# Fitting a nanobody to a CYTH domain-containing protein

How can a binder cover a surface where charged and nonpolar groups sit side by side? It must bury hydrocarbon while still giving nearby carboxylates and backbone groups their hydrogen-bond partners. The target here, a CYTH domain-containing protein from unclassified Nitrospirota, poses this problem across a helix, strands and loops. The binder is a 119-residue nanobody.

Target sequence: MEIHQVEGFDPQRRSFNRNAEIHRSDQGLSGRFHYEGLRVETGTHFEVHLVMADLIERLQRLGFAQLRSRVNFKGSRYLAERHPWVDYQDPVAR

Starting nanobody: QVQLAETGGGLVQPGGARTLSCAASESISRLNSMGWYRQAPGKPRELVAEITLFGSTRYGDSLKGRFTISRDNAANTVNLQMNNLAPEDTALYYCNAKLIRDYKRSDYWGQGTQVTVSS

Computed backbone of the complex, before any changes:
């Protein structure tokens, strides 16, 4: 499974770093994220970037901000080099 | 790699309505978001409307609810309905698409379609 590191600020404006897990099933790919009792699960999608888009939008709706992610583990191996961070644009100011 | 083609621009009278369409060379269901920006002469480009893959929308601050963005998955287009047009809406309107894939963020832009609101 792929593991993506997610960083940013939580709804209480504390910095965080957590892993999101990309799971495969017969229906496609889905994402899971756990943070201090919060459990977020995405819908099912056919591509990893769609799962990540779903997860990020759900986190943004919950008040997470300044989110960025990178792949940390892909398939059956750890990545030897760190991939670059991808930054996600926050929603329009509240 | 994503090509965007805008249609629907032209001359319109004040108070009129117009729909812009943007067709994409890739399935819009695989793009993180699509939207519209505009630029009038001598002014910076500004957000008009954006719609995410999952249907969330956002609008530029100056539009006062006159514009509506929507997706048409069957036509593979993103459409901008503009109502009650005024001379200040005269601008070159650009379609934009955002894709976050293969560990990078990419923006794609159309060539723009002119909307002119004349008295």
């Amino acid at each position: 499974m792929e593991i993506h590191q997610v960083e940013g600020f939580d709804p209480q404006r504390r910095s965080f770093n957590r892993n999101a897990e990309i799971h495969r099933s017969d229906q496609g790919l889905s994402g899971r994220f756990h943070y201090e009792g919060l459990r977020v699960e995405t819908g099912t999608h056919f591509e990893v970037h769609l799962v990540m888009a779903d997860l990020i939008e759900r986190l943004q709706r919950l008040g997470f901000a300044q989110l960025r992610s990178r792949v940390n583990f892909k398939g059956s191996r750890y990545l030897a080099e760190r991939h670059p961070w991808v930054d996600y644009q926050d929603p329009v100011a509240r | 790699q994503v090509q965007l083609a805008e249609t629907g621009g032209g001359l319109v009278q004040p108070g009129g309505a117009r729909t812009l369409s943007c067709a994409a060379s890739e399935s819009i269901s695989r793009l993180n978001s699509m939207g519209w920006y505009r630029q009038a002469p001598g002014k910076p480009r500004e957000l008009v409307a954006e719609i995410t893959l999952f249907g969330s929308t956002r609008y530029g601050d100056s539009l006062k609810g006159r514009f509506t963005i929507s997706r048409d998955n069957a036509a593979n287009t993103v459409n901008l309905q503009m109502n009650n047009l005024a001379p200040e809406d005269t601008a070159l309107y650009y379609c934009n698409a955002k894709l976050i894939r293969d560990y990078k963020r990419s923006d794609y832009w159309g060539q723009g379609t002119q909307v002119t609101v004349s008295s």

All structures and effects are computed, and none is measured by experiment. Numbering is sequential along each chain rather than by an antibody scheme. Residues belong to the binder unless marked as the target's.

Initially, CDR1 reaches target Glu47 and His49, CDR2 lies against the target helix around Glu57, and CDR3 spans target His49 and the loop around Val86. Each variant is made from, and compared with, the best design so far, called the parent.

## Variant 1

Problem: Suppose S56Y, Y103L and K104S are present. Is the nanobody a poorer binder?

Solution: Yes, it is predicted to be far poorer, with no reliable pose. In the parent, Ser56 hydrogen-bonds to target Glu57, Tyr103 contacts target Val71, Lys74 and His83, and Lys104 only grazes the surface. Enlarging the serine or removing the aromatic ring could each be costly.

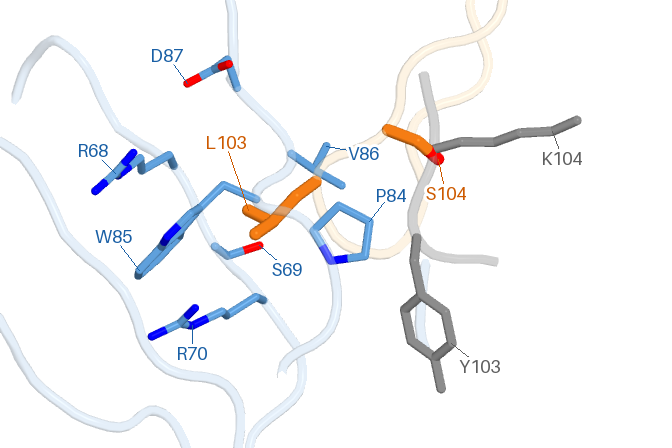
Y103L and K104S overlaid on the parent's pose near target Pro84, Trp85 and Val86, with old side chains gray, new ones orange and target residues blue. These views use one predicted model apiece and draw its polar contacts as dashes; the text goes by what most predictions agree on, which may be fewer bonds.

## Variant 2

Problem: What is the binding outcome of T52F?

Solution: A large predicted improvement. CDR2's Thr52 gives up a hydrogen bond to target Glu57, while the new ring packs against target Glu57, Gln89 and Pro91. The backbone of binder residues 53–55 now bonds to that glutamate. The ring probably fills space and seats the loop so that its amides surround the carboxylate. This becomes the parent.

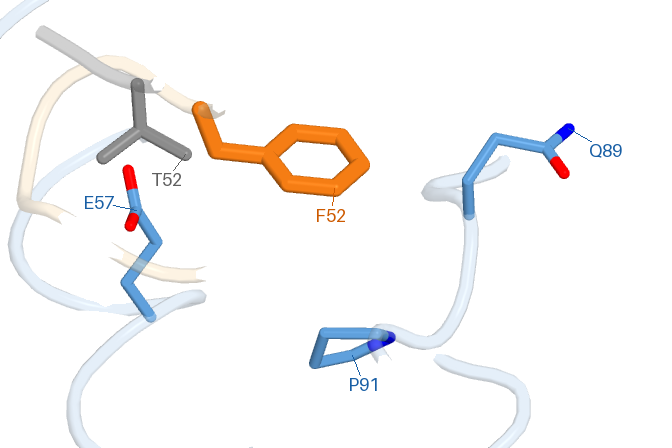
T52F beside target Glu57, Gln89 and Pro91.

## Variant 3

Problem: With R30Y, L31F and L53V, would you call the result a stronger or weaker binder?

Solution: Stronger, by prediction. In CDR1, Tyr30 trades a salt bridge with target Glu47 for packing on target His49, keeping its backbone bond there. Val53 adds contact with target Leu50, while position 31 makes no steady contact before or after. Better packing may explain the gain, and all three substitutions carry forward.

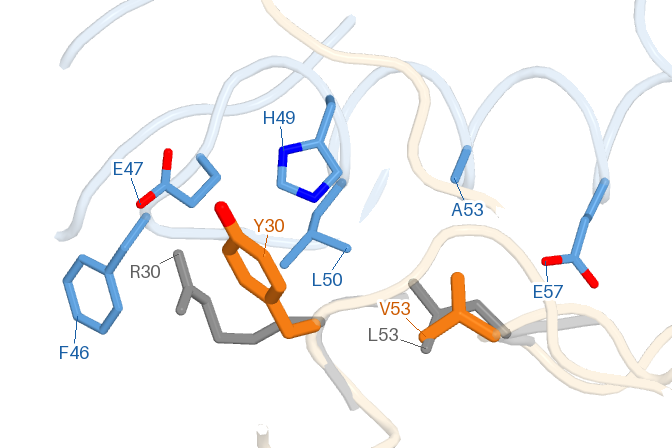
R30Y and L53V near target Glu47, His49 and Leu50.

## Variant 4

Problem: Predict the consequence of F54N, R58I and R105S for target engagement.

Solution: Probably much weaker engagement, as no credible pose emerges. The parent's Phe54 covers target His45, Leu50, Ala53, Asp54 and Glu57, a patch that small, polar asparagine is unlikely to fill. Isoleucine also cannot reproduce Arg58's hydrogen bond to target Gln89. Arg105 has little contact to lose.

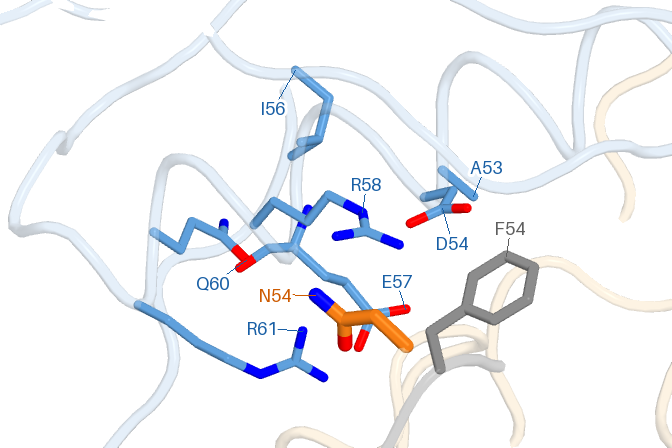
F54N overlaid on the parent's pose near target Ala53, Asp54 and Glu57.

## Variant 5

Problem: Explain what L99T, I100W and Y103R do to binding.

Solution: They severely impair predicted binding, leaving the pose unresolved. Three CDR3 packing residues change together: Leu99 against target His49, Ile100 against target Val86 and Tyr88, and Tyr103 against target Val71, His83 and Pro84. Added polarity or excess bulk may be responsible.

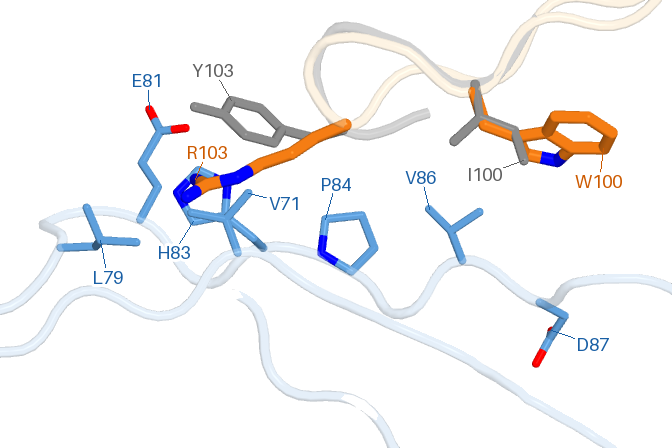
I100W and Y103R overlaid on the parent's pose near target Val71, His83 and Val86.

## Variant 6

Problem: Suppose R101K is present. Does the nanobody bind more poorly?

Solution: No, it is predicted to bind about as well. Lysine preserves this CDR3 position's salt bridge with target Glu47 and adds packing on target His49. Either cation appears to serve, and the parent stays.

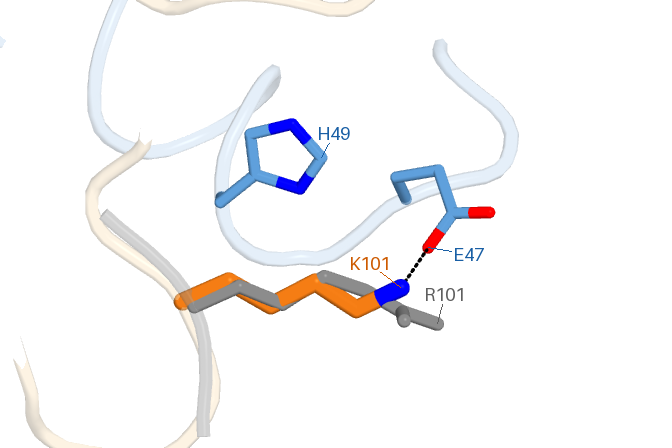
R101K beside target Glu47 and His49.

## Variant 7

Problem: What is the binding outcome of F52K, S56T and T57I?

Solution: A large predicted reduction, without a dependable pose. The parent's Phe52 and Ser56 both meet target Glu57, and Thr57 pairs backbone to backbone with target Val92. Lysine could complement the glutamate's charge, but losing the ring plausibly matters more.

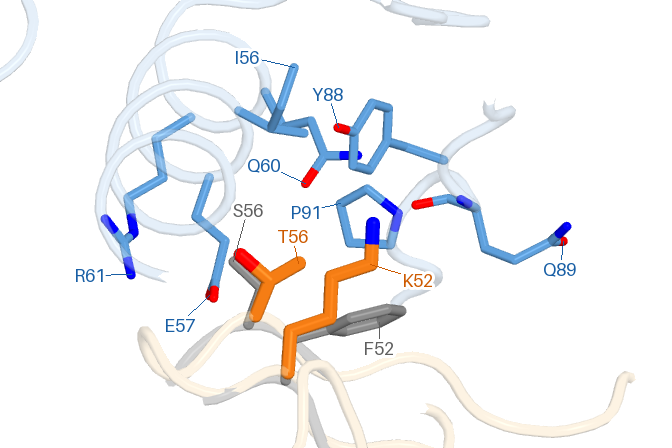
S56T and F52K overlaid on the parent's pose near target Glu57, Gln89 and Pro91.

## Variant 8

Problem: Do S56R, L99I and R105K give a stronger or weaker binder?

Solution: Weaker, in the prediction. Arg56 rests on target Pro91 and abandons serine's bonds to target Glu57; Val53 and Phe54 lose their backbone bonds to it too. Ile99 still touches target His49, and Lys105 bonds to the backbone of target Asp87. These apparently cannot offset the disrupted glutamate network.

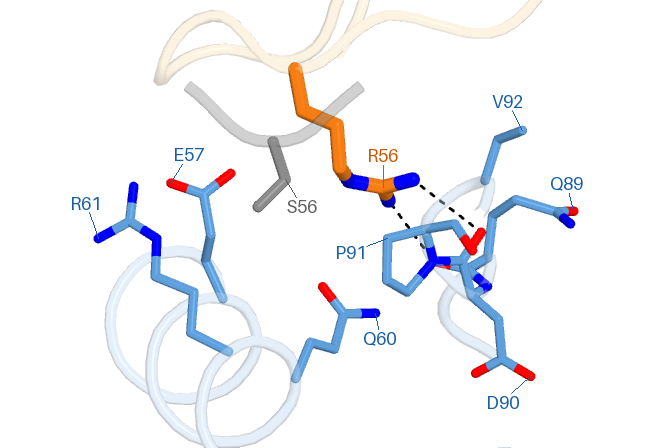
S56R near target Glu57 and Pro91.

## Variant 9

Problem: Predict how F54Y, G55P and Y59D affect target engagement.

Solution: Engagement is expected to be far weaker. The pose shifts, and Tyr54 leaves target His45, Leu50 and Ala53 while reaching target Arg58. Pro55 lacks the amide hydrogen needed to bond to target Glu57 as glycine does. Asp59 loses tyrosine's contacts with target Val92 and Arg94. Any of these losses could contribute.

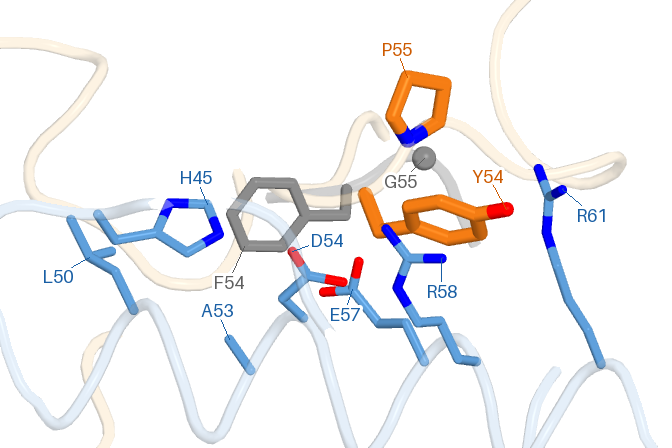
F54Y and G55P near target Asp54, Glu57 and Arg61.

## Variant 10

Problem: Explain what S56R, T57V and L99W do to binding.

Solution: They impair predicted binding. Arg56 again forfeits the bonds to target Glu57, contacting target Gln89 and Pro91 instead. Val57 loses the backbone pairing with target Val92, while Trp99 maintains packing on target His49. The repeated pattern suggests that position 56 suits a short donor better than a long cation.

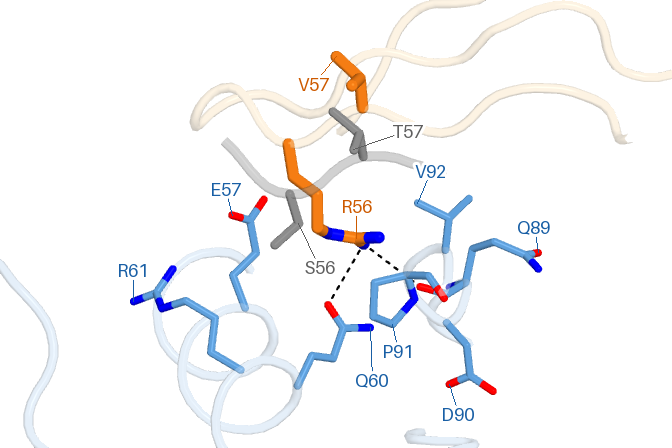
S56R and T57V near target Glu57, Pro91 and Val92.

## Variant 11

Problem: Suppose V53I, G55N and L99M are present. Is this a poorer binder?

Solution: Yes, much poorer by prediction. Ile53 loses valine's packing on target Leu50 and its backbone bond to target Glu57. Met99 only brushes target His49, whereas Asn55 keeps its backbone bond to the glutamate. Even similar nonpolar side chains seem to fit differently here.

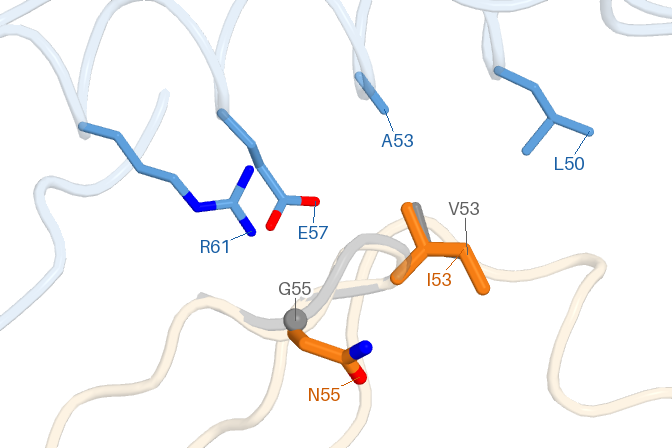
V53I and G55N near target Leu50, Ala53 and Glu57.

## Variant 12

Problem: What is the binding outcome of T57A?

Solution: A predicted reduction. The backbone pairing with target Val92 survives, but framework residues Gly65 and Phe67 lose their backbone bonds to target Arg94. Threonine, which favors extended strands, may help align this edge of the nanobody with the target's tail.

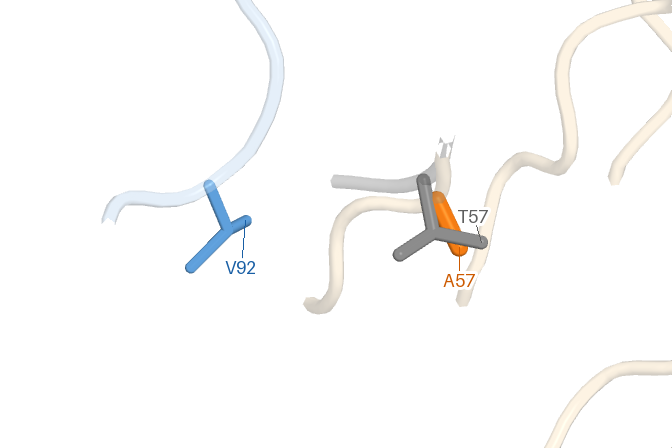
T57A beside target Val92.

## Variant 13

Problem: With S29K, F54H and Y103L, is the binder stronger or weaker?

Solution: Far weaker in the model, which finds no convincing pose. Ser29 only skims target Leu50, so suspicion falls on the two aromatics. Histidine is more polar than Phe54, and leucine lacks the flat face that Tyr103 offers target His83 and Pro84.

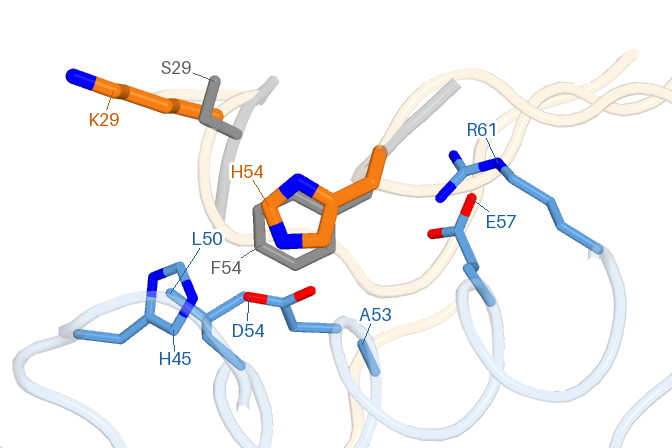
F54H and S29K overlaid on the parent's pose near target Leu50, Ala53 and Asp54.

## Variant 14

Problem: Predict the consequence of E50T, R101L and Y103W for engagement.

Solution: Probably no real change, so the parent stays. Leu101 exchanges the salt bridge to target Glu47 for packing on target His49. Trp103 keeps target His83 and Pro84 but loses target Val71, and Thr50 makes only a faint new contact with target Gln89. The salt bridge seems dispensable in this combination.

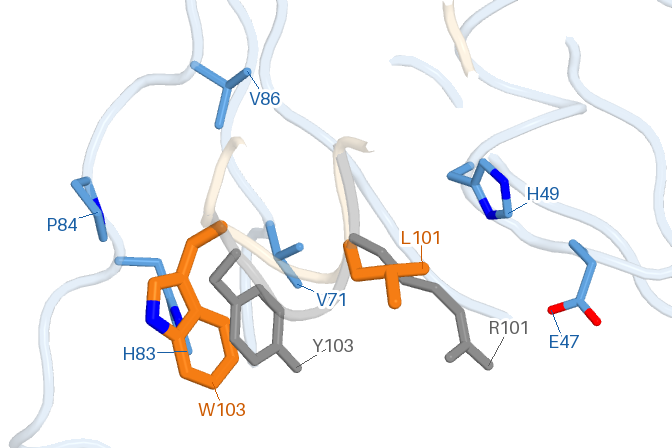
Y103W and R101L near target Glu47, His49, His83 and Pro84.

## Variant 15

Problem: Explain what F52G does to binding.

Solution: It greatly impairs predicted binding, and no trustworthy pose remains. Glycine removes the ring lying against target Glu57 and Gln89, probably leaving a gap and loosening CDR2. This single substitution isolates the importance of position 52.

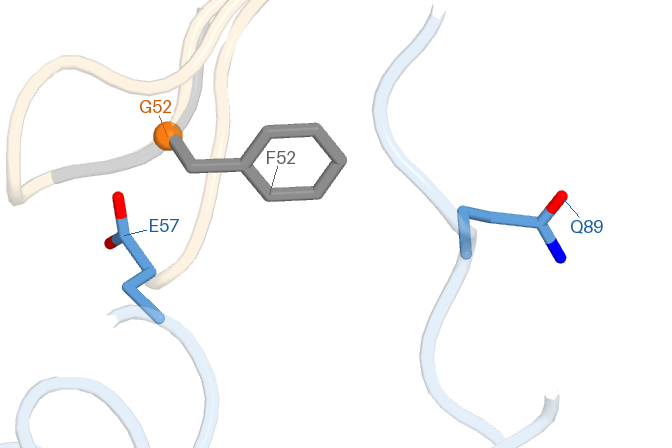
F52G overlaid on the parent's pose beside target Glu57 and Gln89.

## Variant 16

Problem: Suppose I100F, R101K and R105I are present. Does the nanobody become a poorer binder?

Solution: No, it is predicted to be a better one. Phe100 retains packing on target Val86 and Tyr88, and Lys101 keeps the salt bridge to target Glu47 while touching target His49. Ile105 packs on target Val86, replacing an arginine that hardly meets the target. Since R101K alone is neutral, nonpolar coverage of that valine is a plausible cause. This becomes the parent.

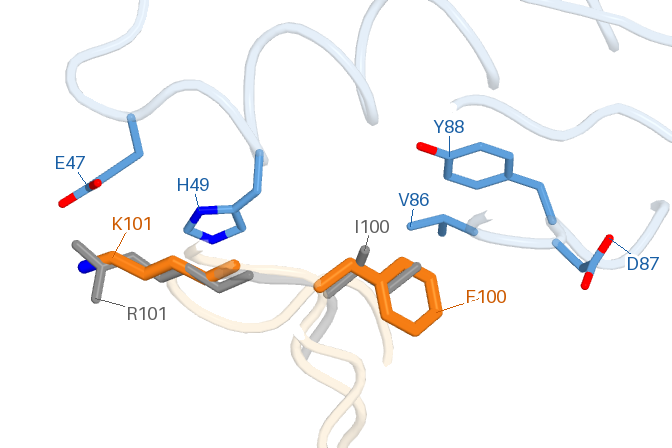
I100F and R101K near target Glu47, His49, Val86 and Tyr88.

## Variant 17

Problem: What is the binding outcome of Y30R, S56T and F100I?

Solution: No meaningful predicted shift, and the parent stays. Arg30 keeps only the backbone bond to target His49, Thr56 preserves serine's bonds to target Glu57, and Ile100 still packs on target Val86 and Tyr88. Neither aromatic appears essential, and S56T now looks an unlikely cause of variant 7's decline.

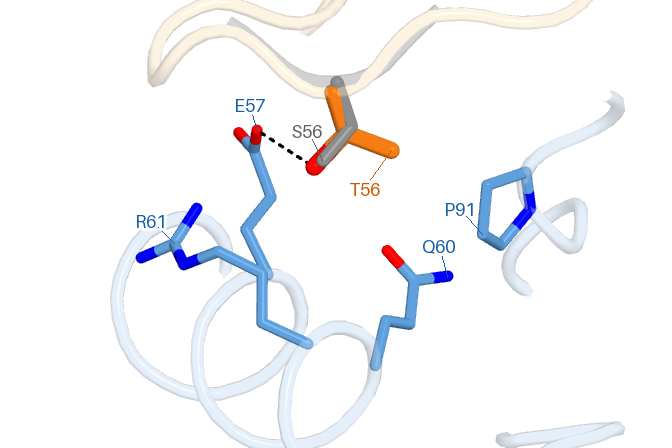
S56T near target Glu57 and Pro91.

## Variant 18

Problem: Would V53R, R58Q and K101L make a stronger or weaker binder?

Solution: Much weaker by prediction, with no settled pose. Arg53 puts a charge where valine meets target Leu50, and Gln58 shortens the side chain lying along target Gln89 and Val92. Leu101 cannot form the salt bridge to target Glu47, but variant 14 tolerates that, so the CDR2 substitutions are likelier causes.

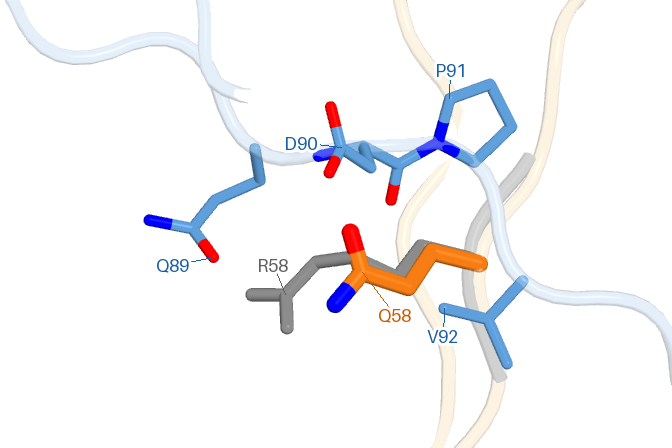
R58Q overlaid on the parent's pose near target Gln89 and Val92.

## Variant 19

Problem: Predict the consequence of V53A, F54W and T57D for engagement.

Solution: Probably far weaker engagement, with the pose left uncertain. Alanine offers target Leu50 less surface, tryptophan may overcrowd Phe54's place on the helix, and aspartate poorly suits the strand pairing with target Val92. Their contributions cannot be separated.

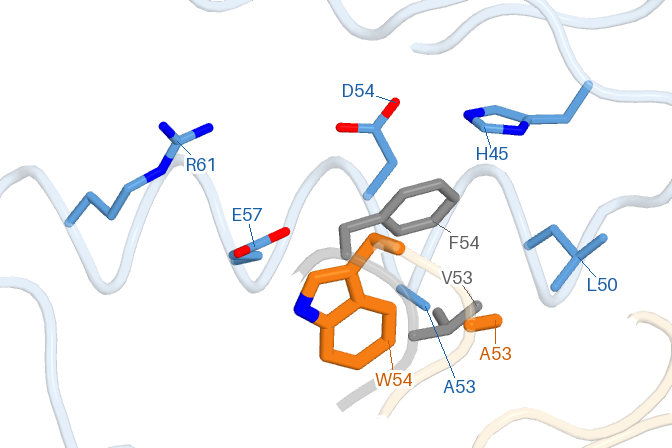
F54W and V53A near target Leu50, Ala53 and Glu57.

## What the target asks of a binder

The best design is variant 16, predicted to bind far better than the start and modelled with a confident interface. It carries R30Y, L31F, T52F, L53V, I100F, R101K and R105I.

Final sequence: QVQLAETGGGLVQPGGARTLSCAASESISYFNSMGWYRQAPGKPRELVAEIFVFGSTRYGDSLKGRFTISRDNAANTVNLQMNNLAPEDTALYYCNAKLFKDYKISDYWGQGTQVTVSS

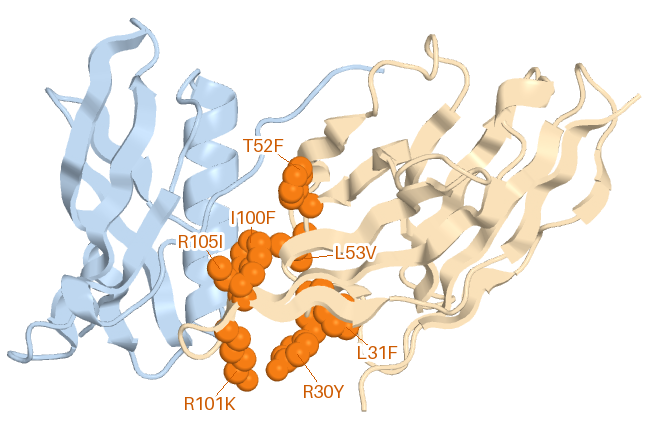
The final complex, with the target pale blue, the binder pale orange and side chains that differ from the start shown as orange spheres.

The predictions favor an interface centered on CDR2. Phe52, the best-supported choice, packs beside target Glu57, which takes hydrogen bonds from the loop's backbone and a small hydroxyl side chain at 56. Val53 and Phe54 cover the helix around target Leu50 and Ala53. Thr57, Arg58 and Tyr59 follow the target's tail at Val92, with the framework holding target Arg94.

In CDR3, they favor nonpolar side chains at 99, 100 and 105 against target His49, Val86 and Tyr88, and an aromatic at 103 against target His83. Positions 30 and 101 appear more permissive.

They disfavor glycine at 52 and alanine at 57. On the less direct evidence of combined substitutions, they also disfavor replacing Phe54, proline at 55, bulk at 56, and placing a cation at 52 or 56 merely because a glutamate lies nearby.